Designing an antibody Fv against the sulfur carrier protein ThiS

The starting design is an antibody Fv that sits across two loops of ThiS, a sulfur carrier protein from Hyphomicrobiales. The structures and outcomes described here are all computed, and none is measured in an assay.

Target: MALTVNGERRSLHARTPRELLAELELEGEFFAIAVNRRVITKARWNEAVLRDGDSVEIVTPRQGG

Starting design: VH: QVQLVQSGAEVKKPGASVKVSCKASGYKFSKKAIHWVRQAPGQRLEWMGDIAILLNQTGYNQKFKGRVTITRDTSASTAYMELSSLRSEDTAVYYCARSFSGSFDSWGQGTLVTVSS VL: DIVMTQSPLSLPVTPGEPASISCRSRQSVDDDDDDTYFAWYLQKPGQSPQLLIYKISNRFSGVPDRFSGSGSGTDFTLKISRVEAEDVGVYYCFQRTENTTTFGGGTKLEIK

Predicted starting complex, target first:
């Protein structure tokens, strides 16, 4: 399927946000994910469905010391 | 074998800036975030911030967010940390480290930055 | 900020004897939807830190099996079943959550 990830078009196989992080090899980091400008909570990362043409934003949340 | 090689020691005056480089080898640079950690003499390790290389996105310790800038040059497999408005309490060894399962598995050799008048 | 308090601050040990290092956080370091990112590092004299234990209890590659980690919530422990001379240095606990990344104050292990 074709997804736009952080403004770049990518041909990917992921069907969920969790699968997308794995396919992009972003393991061990903390992220927030929005699909079509709607935030997807971590509790829904295994259930939310990504569709062809979706716009996905993956961001690192700000951290404090 | 994974290696992170940092630029050499620096001596700076208060109010100046310093930019430390961290050149990575032995793995695909874009696959792992690079973190910056400092250690003042006799003090604990202190996390400064990171860069998710693939996404070119940074996170900063709020203590430093106004003074720290983390960047990368993918073609050179190099990350950079710049600390501005230096103070004497910024005298420390600065480390880069590679992300691994929420921890840091590879560390640079450290760069001593001395801030003195 | 999650303050991490280690005890003891200094740990003189006879070679061959066990050692135990405690790390306590003021707030839980658990995440409901992710692993708990709690680690132990050793900094030998004059060296960069090295990873010993990640995600509470996993030994990093090449770390001897005499090292073990355990704990949950706010209380974590690193154990060395039989201390060797090469184990000297400062041990740091470490936690990472979405909001904070912090190290403990360190425990200096010495051979007596």
């Amino acid at each position: 399927m074709a997804l736009t990830v952080n403004g770049e078009r990518r041909s990917l196989h992921a069907r969920t946000p969790r699968e997308l992080l794995a396919e992009l090899e972003l393991e061990g980091e903390f992220f927030a994910i929005a699909v079509n400008r709607r935030v997807i909570t971590k509790a829904r990362w295994n259930e939310a469905v990504l569709r062809d043409g979706d716009s996905v934003e993956i961001v690192t949340p700000r951290q404090g010391g | 074998q994974v290696q992170l090689v940092q630029s050499g020691a620096e001596v700076k005056k208060p109010g100046a800036s310093v930019k430390v480089s961290c050149k990575a080898s032995g793995y695909k640079f874009s696959k792992k975030a690079i973190h910056w950690v400092r250690q003042a003499p006799g003090q604990r390790l202190e996390w400064m911030g990171d860069i998710a290389i693939l996404l070119n996105q940074t996170g900063y310790n709020q203590k430093f967010k106004g003074r720290v800038t983390i960047t990368r040059d993918t073609s050179a497999s190099t990350a950079y940390m710049e600390l501005s408005s230096l103070r004497s309490e910024d005298t420390a060894v600065y480390y880069c480290a590679r992300s691994f399962s929420g921890s840091f598995d590879s560390w640079g050799q450290g760069t001593l930055v001395t801030v003195s008048s | 900020d999650i303050v991490m308090t280690q005890s003891p601050l200094s740990l003189p040990v006879t070679p061959g004897e066990p050692a135990s290092i405690s790390c306590r956080s003021r707030q839980s370091v658990d995440d409901d939807d992710d692993d708990t990112y709690f680690a132990w590092y050793l900094q030998k004299p004059g060296q960069s830190p090295q990873l010993l234990i990640y995600k509470i209890s996993n030994r990093f590659s090449g770390v001897p099996d005499r090292f073990s980690g355990s704990g949950s919530g706010t209380d974590f422990t690193l154990k060395i079943s039989r201390v060797e001379a090469e184990d000297v240095g400062v041990y740091y606990c470490f936690q990472r959550t979405e909001n904070t990344t912090t190290f403990g104050g360190g425990t200096k292990l010495e051979i007596k």

Binder residues carry H: for the heavy chain or L: for the light chain, and target residues have no prefix. Numbering is sequential along each chain, rather than following an antibody scheme.

At the start, CDR-H1 meets E25 and E29 in an acidic loop, while CDR-H2 lies against L24, L26, F31 and the strand at I58. Aspartates in CDR-L1 pair with R18 and K42, and CDR-L3 runs from G28 and F30 to the target's tail. Each round is compared with the working design, the best one so far.

Round 1. Problem: What do H:A33L, L:D31L and L:R96K do together? Solution: Predicted binding is stronger, and all three enter the working design. H:L33 rests on E29, as the alanine did. L:L31 trades a salt bridge with K42 for contact with the F30 ring, a natural partner for leucine. L:K96 keeps arginine's hydrogen bond to the G28 backbone and salt bridge with E29. No single change can take the credit.

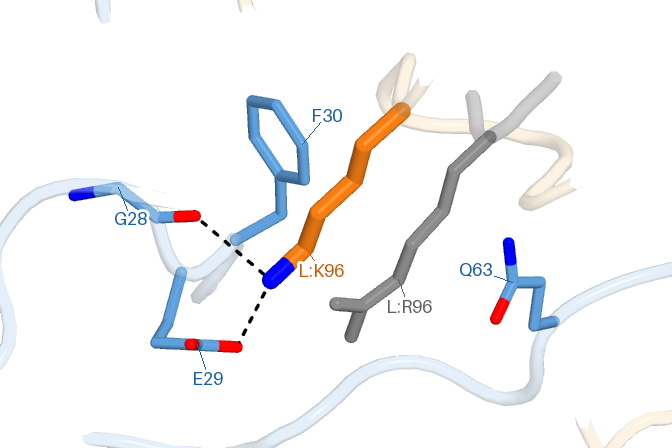
L:R96K beside G28, E29, F30 and Q63, with the old side chain gray, the new one orange and target residues blue. These views use one predicted model apiece and draw its polar contacts as dashes; a bond that most other predictions lack is treated as absent in the text.

Round 2. Problem: How do L:E98W and L:N99R fare in CDR-L3? Solution: The pair gives weaker predicted binding and is dropped. Tryptophan still lies on F30 but cannot replace the salt bridge L:E98 now makes with K42. L:R99 gains only a backbone hydrogen bond with G64. The lost charge pair may be the cost.

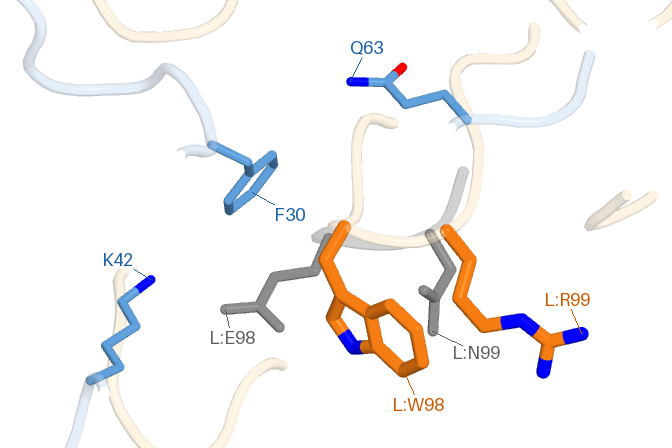
L:E98W and L:N99R near F30, K42 and Q63.

Round 3. Problem: What happens with H:L55W in CDR-H2? Solution: Predicted binding becomes stronger, so the tryptophan stays. Leucine touches L26 and I58, whereas the broad indole ring also reaches N6 and F31. It probably fills this largely hydrophobic patch more completely.

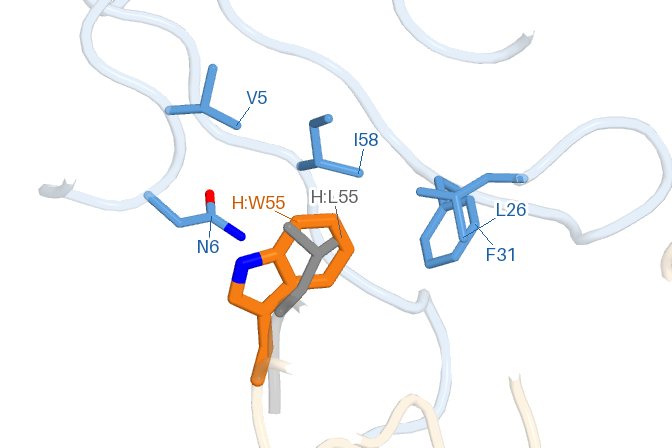
H:L55W among V5, N6, L26, F31 and I58.

Round 4. Problem: What follows from H:K32S, L:T97M and L:E98M? Solution: Predicted binding is much weaker, and none is kept. H:S32 exchanges a salt bridge with E25 for a backbone hydrogen bond with L24. L:M98 touches F30 and P61 but gives up the bridge to K42, while L:97 only grazes F30 either way. Two charge pairs vanish at once, and the blame cannot be divided.

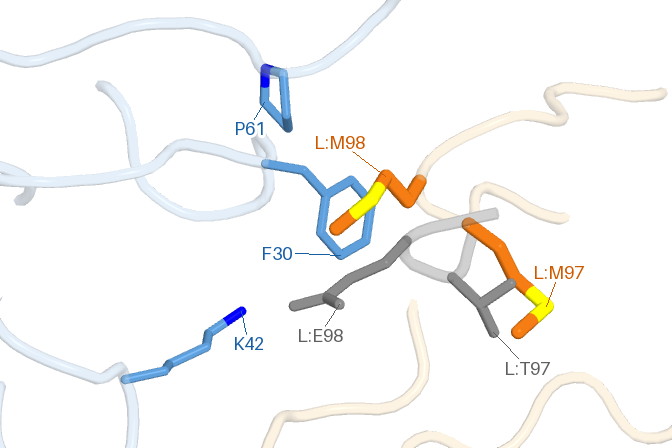
L:E98M and L:T97M near F30, K42 and P61.

Round 5. Problem: How does L:D33M play out in CDR-L1? Solution: It makes predicted binding weaker and is set aside. The aspartate lies against K42 and A43, with its backbone hydrogen-bonded to R18, but methionine merely brushes A43. L:D34 also loses its bridge to K42, although L:D32 gains one. A short acidic residue seems better suited to this basic patch.

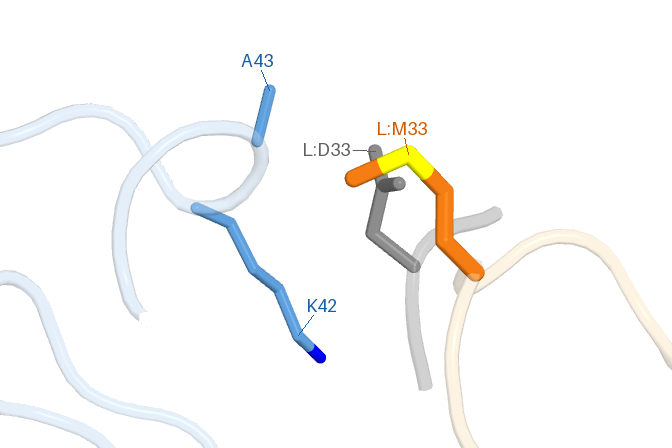
L:D33M beside K42 and A43.

Round 6. Problem: What comes of combining H:L33M, L:Y37W and L:T97V? Solution: The set is discarded, with weaker predicted binding. H:M33 extends beyond E29 to L26 and F31. However, L:W37 leaves F30 for E27, L:V97 holds no lasting contact, and L:L31 also comes off F30. Poorer coverage of that ring may outweigh methionine's extra reach.

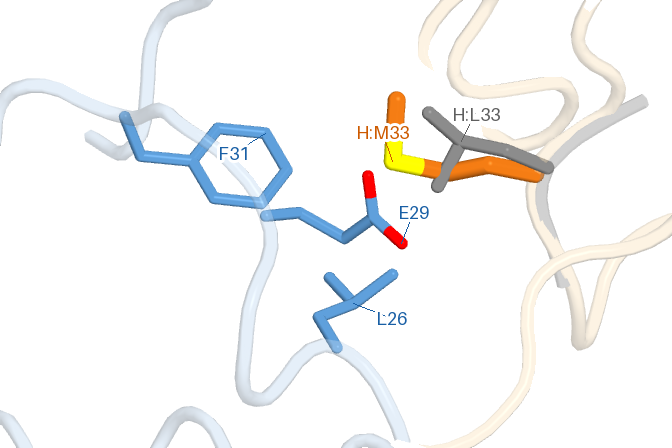
H:L33M with L26, E29 and F31.

Round 7. Problem: Does H:K31R make a difference? Solution: Predicted binding is about the same, so the working design keeps lysine. Arginine preserves the packing and salt bridge with E25 and adds a hydrogen bond to the E23 backbone. That bond brings no evident gain, perhaps because water already serves the backbone well.

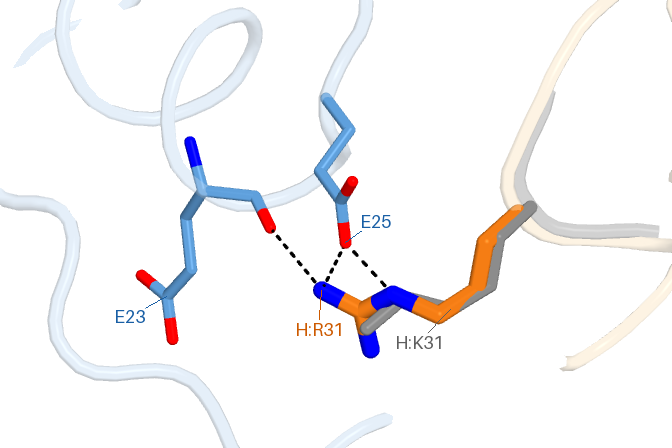
H:K31R next to E23 and E25.

Round 8. Problem: What if H:L33F is paired with H:W55L? Solution: Much weaker predicted binding results, and neither is retained. H:F33 adds F31 and T60 to its contact with E29, while leucine at H:55 lets go of N6 and L26. Round 3 suggests that removing tryptophan is costly, though phenylalanine may add a penalty of its own.

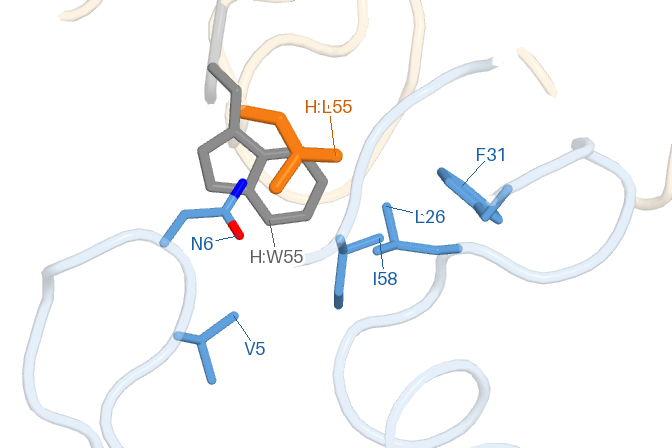
H:W55L among V5, N6, L26, F31 and I58.

Round 9. Problem: How does the interface respond to H:H35K? Solution: Predicted binding comes out weaker, and histidine remains. Its hydrogen bond to E29 becomes a lysine salt bridge, and H:W55 loses touch with F31. Since L:K96 already pairs with E29, a second positive charge may not repay the cost of shedding its water.

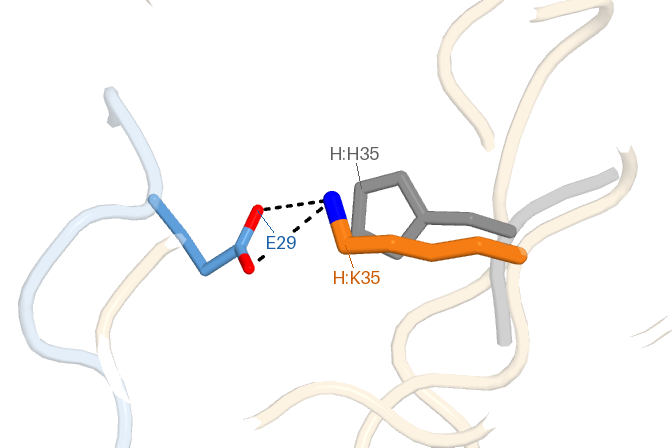
H:H35K beside E29.

Round 10. Problem: What is the effect of H:K32P with H:S99G? Solution: Both join the working design, as predicted binding is stronger. Proline rests against E25 in place of a salt bridge, and H:99 only skims E29 before and after. H:K31 loses its own bridge to E25 but gains L24 and the E23 backbone, while the L:E98 bridge to K42 lapses. Proline may steady CDR-H1 and glycine may relax CDR-H3, but the contacts alone do not explain the gain.

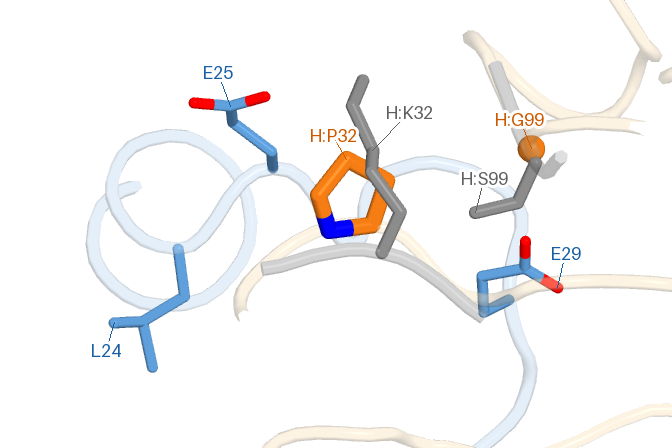
H:K32P and H:S99G near L24, E25 and E29.

Round 11. Problem: Where does L:K96S lead? Solution: Predicted binding is far weaker, so lysine stays. It bonds to the G28 backbone, pairs with E29 and lies along F30, whereas serine only grazes F30 and R62. Length and positive charge, which the original arginine also has, appear important for gripping these three consecutive residues.

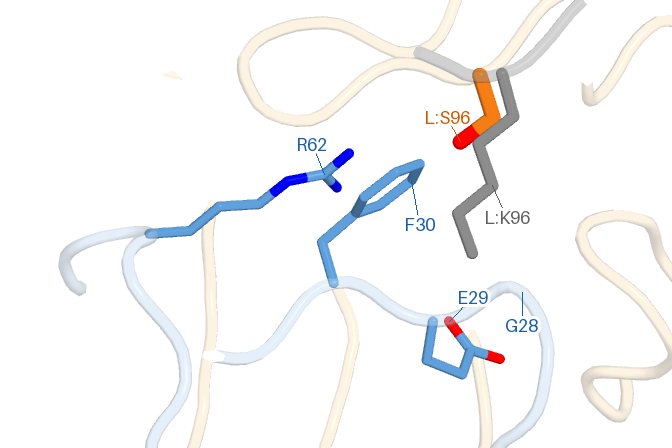
L:K96S with G28, E29, F30 and R62.

Round 12. Problem: What does H:Q57D do beside the target's strand? Solution: Predicted binding is essentially unchanged, and glutamine is retained. Aspartate keeps the hydrogen bonds to the backbone and side chain of T60 but loses the one to the I58 backbone, along with packing on T60. Either polar residue seems adequate here.

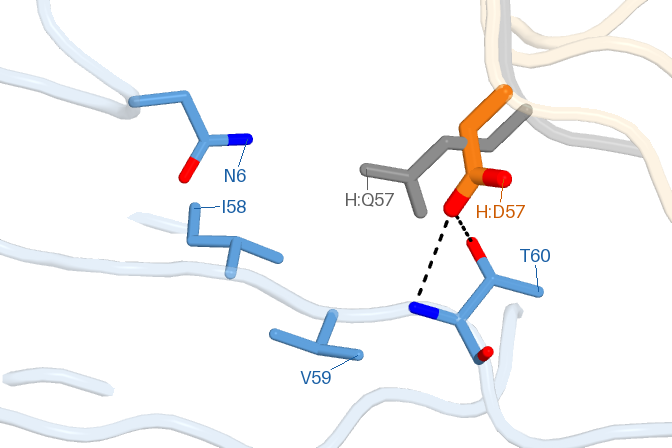
H:Q57D near N6, I58, V59 and T60.

Round 13. Problem: How does H:G99P turn out in CDR-H3? Solution: The prediction is for weaker binding, so glycine remains. Proline sits more closely against E29, yet H:K31 loses its contacts with E23 and L24. The rigid ring may impose a loop shape that disturbs neighboring CDR-H1.

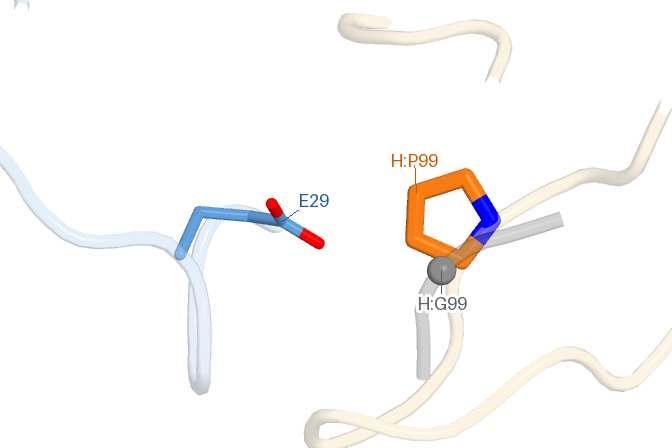
H:G99P beside E29.

Round 14. Problem: What about H:K31L? Solution: Stronger predicted binding brings leucine into the working design. It keeps the contacts with L24 and E25 while giving up the bond to the E23 backbone. Elsewhere, H:W55 reaches V5, and L:E98 regains K42 and bonds to R62 through its backbone. With lysine's salt bridge already gone since round 10, a nonpolar side chain probably suits this packing role better.

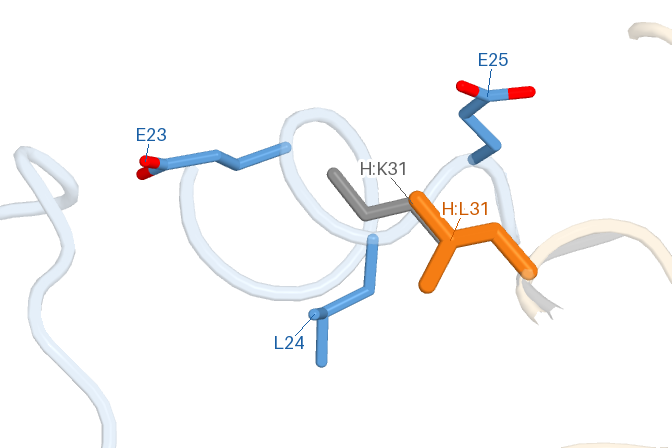
H:K31L with E23, L24 and E25.

Round 15. Problem: How do H:L31I and H:L33I compare with the two leucines? Solution: Predicted binding is much weaker, and both leucines stay. H:I31 has no stable hold on L24 or E25, although H:I33 keeps E29 and adds L26. CDR-H2 also loses contact with R10 and V5. Isoleucine branches closer to the backbone, which may spoil the fit at either position.

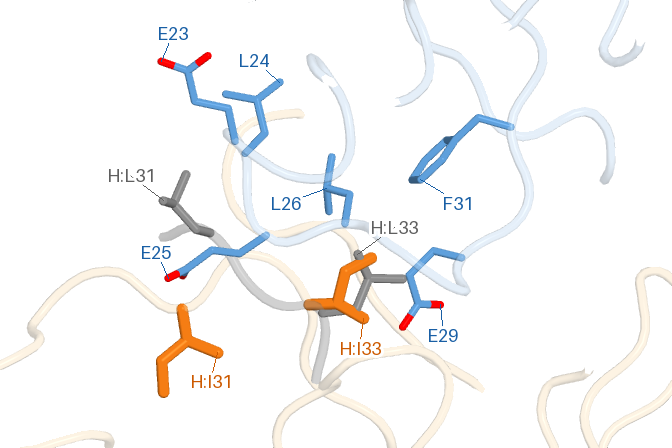
H:L33I and H:L31I near E23, L24, E25, L26, E29 and F31.

Round 16. Problem: What does H:G102H bring to CDR-H3? Solution: It gives far weaker predicted binding and is not adopted. Glycine makes a backbone-to-backbone hydrogen bond with E27. Histidine moves that bond to G28 and touches G28, E29 and F30, while H:P32 loses E25 and H:W55 loses V5 and L24. Making room for the ring apparently pulls other contacts apart.

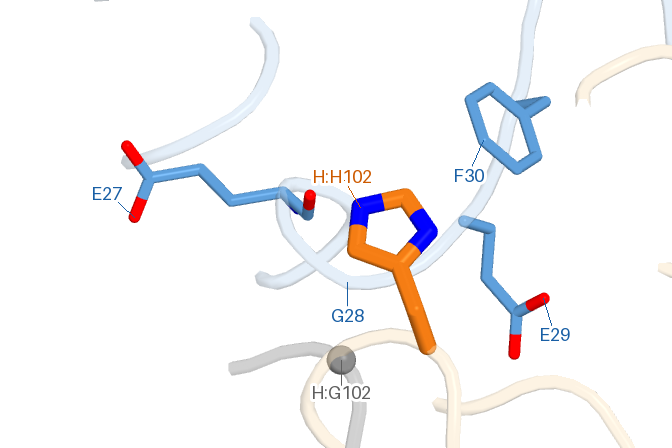
H:G102H alongside E27, G28, E29 and F30.

Round 17. Problem: What results from H:L31P together with L:E98Y? Solution: Predicted binding ends up much weaker, and the pair is left out. Proline loses leucine's contacts with L24 and E25. Tyrosine stays on F30, but the K42 salt bridge becomes a hydrogen bond and the backbone bond to R62 disappears. Either loss could matter, and a new bridge from H:R98 to E25 does not compensate.

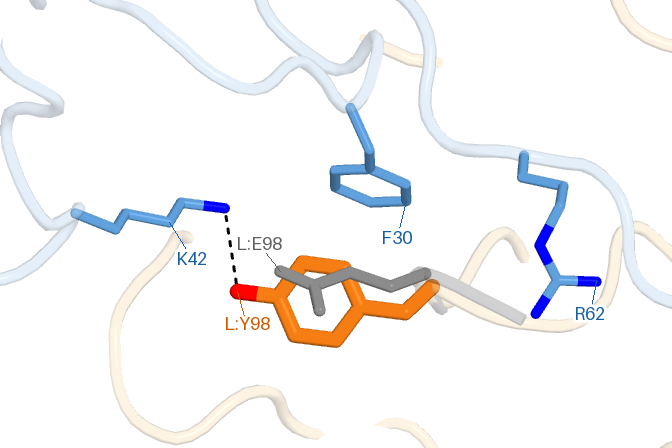
L:E98Y with F30, K42 and R62.

Round 18. Problem: How does H:G102S fare? Solution: Predicted binding is far weaker, leaving glycine in place. Serine hydrogen-bonds to the G28 backbone instead of E27, and the binder shifts on the target, separating H:P32 from E25 and H:H35 from E29. Since small and large replacements both cost so much, this position probably needs glycine's lack of a side chain or its backbone freedom.

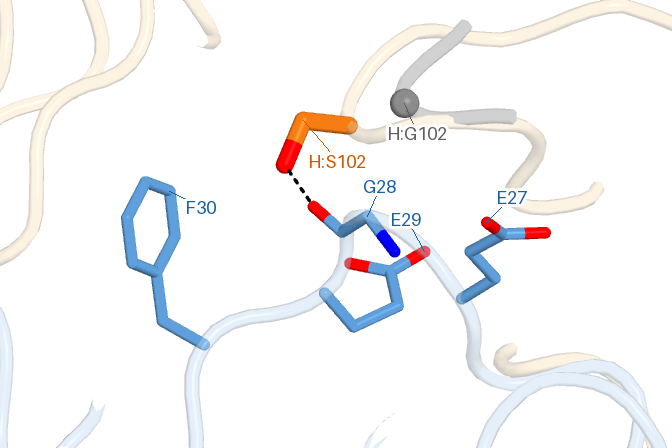
H:G102S alongside E27, G28, E29 and F30.

The best design overall is the one from round 14, carrying H:K31L, H:K32P, H:A33L, H:L55W, H:S99G, L:D31L and L:R96K. Its predicted binding is much stronger than the starting design's, and its interface is modelled with confidence.

Final design: VH: QVQLVQSGAEVKKPGASVKVSCKASGYKFSLPLIHWVRQAPGQRLEWMGDIAILWNQTGYNQKFKGRVTITRDTSASTAYMELSSLRSEDTAVYYCARGFSGSFDSWGQGTLVTVSS VL: DIVMTQSPLSLPVTPGEPASISCRSRQSVDLDDDDTYFAWYLQKPGQSPQLLIYKISNRFSGVPDRFSGSGSGTDFTLKISRVEAEDVGVYYCFQKTENTTTFGGGTKLEIK

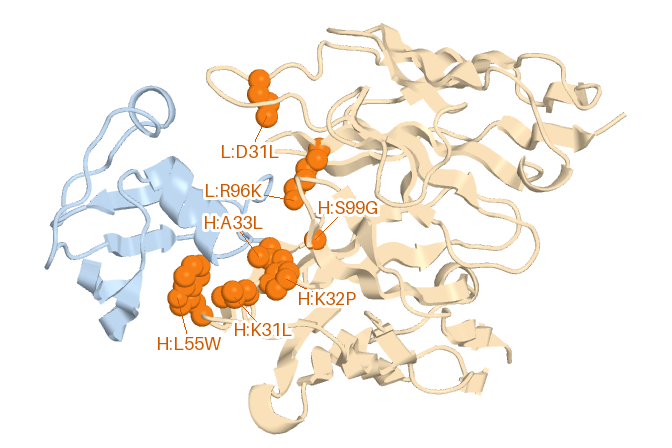
The whole final complex, with the target pale blue, the binder pale orange and side chains that differ from the start as orange spheres.

The predictions favor a binder that grips the loop from E25 to F30 and covers the hydrophobic patch beside it. They favor tryptophan at H:55 over V5, L24, L26, F31 and I58, and leucine at H:31 against L24 and E25. In the loop, they favor a long basic residue at L:96 for G28 and E29, histidine at H:35 for E29, and glycine at H:102 against the E27 backbone. Leucines at H:33 and L:31, proline at H:32 and glycine at H:99 are supported as parts of combined changes.

Around these, the predictions favor aspartate at L:33 near R18 and K42 and, less certainly, glutamate at L:98, while H:57 accepts glutamine or aspartate. They argue against adding a side chain at H:102, serine at L:96, lysine at H:35 and proline at H:99. Isoleucine and proline at H:31 are also doubtful, though each is tried only with another change. Extra contacts at one position are a poor guide when the neighboring loops lose theirs.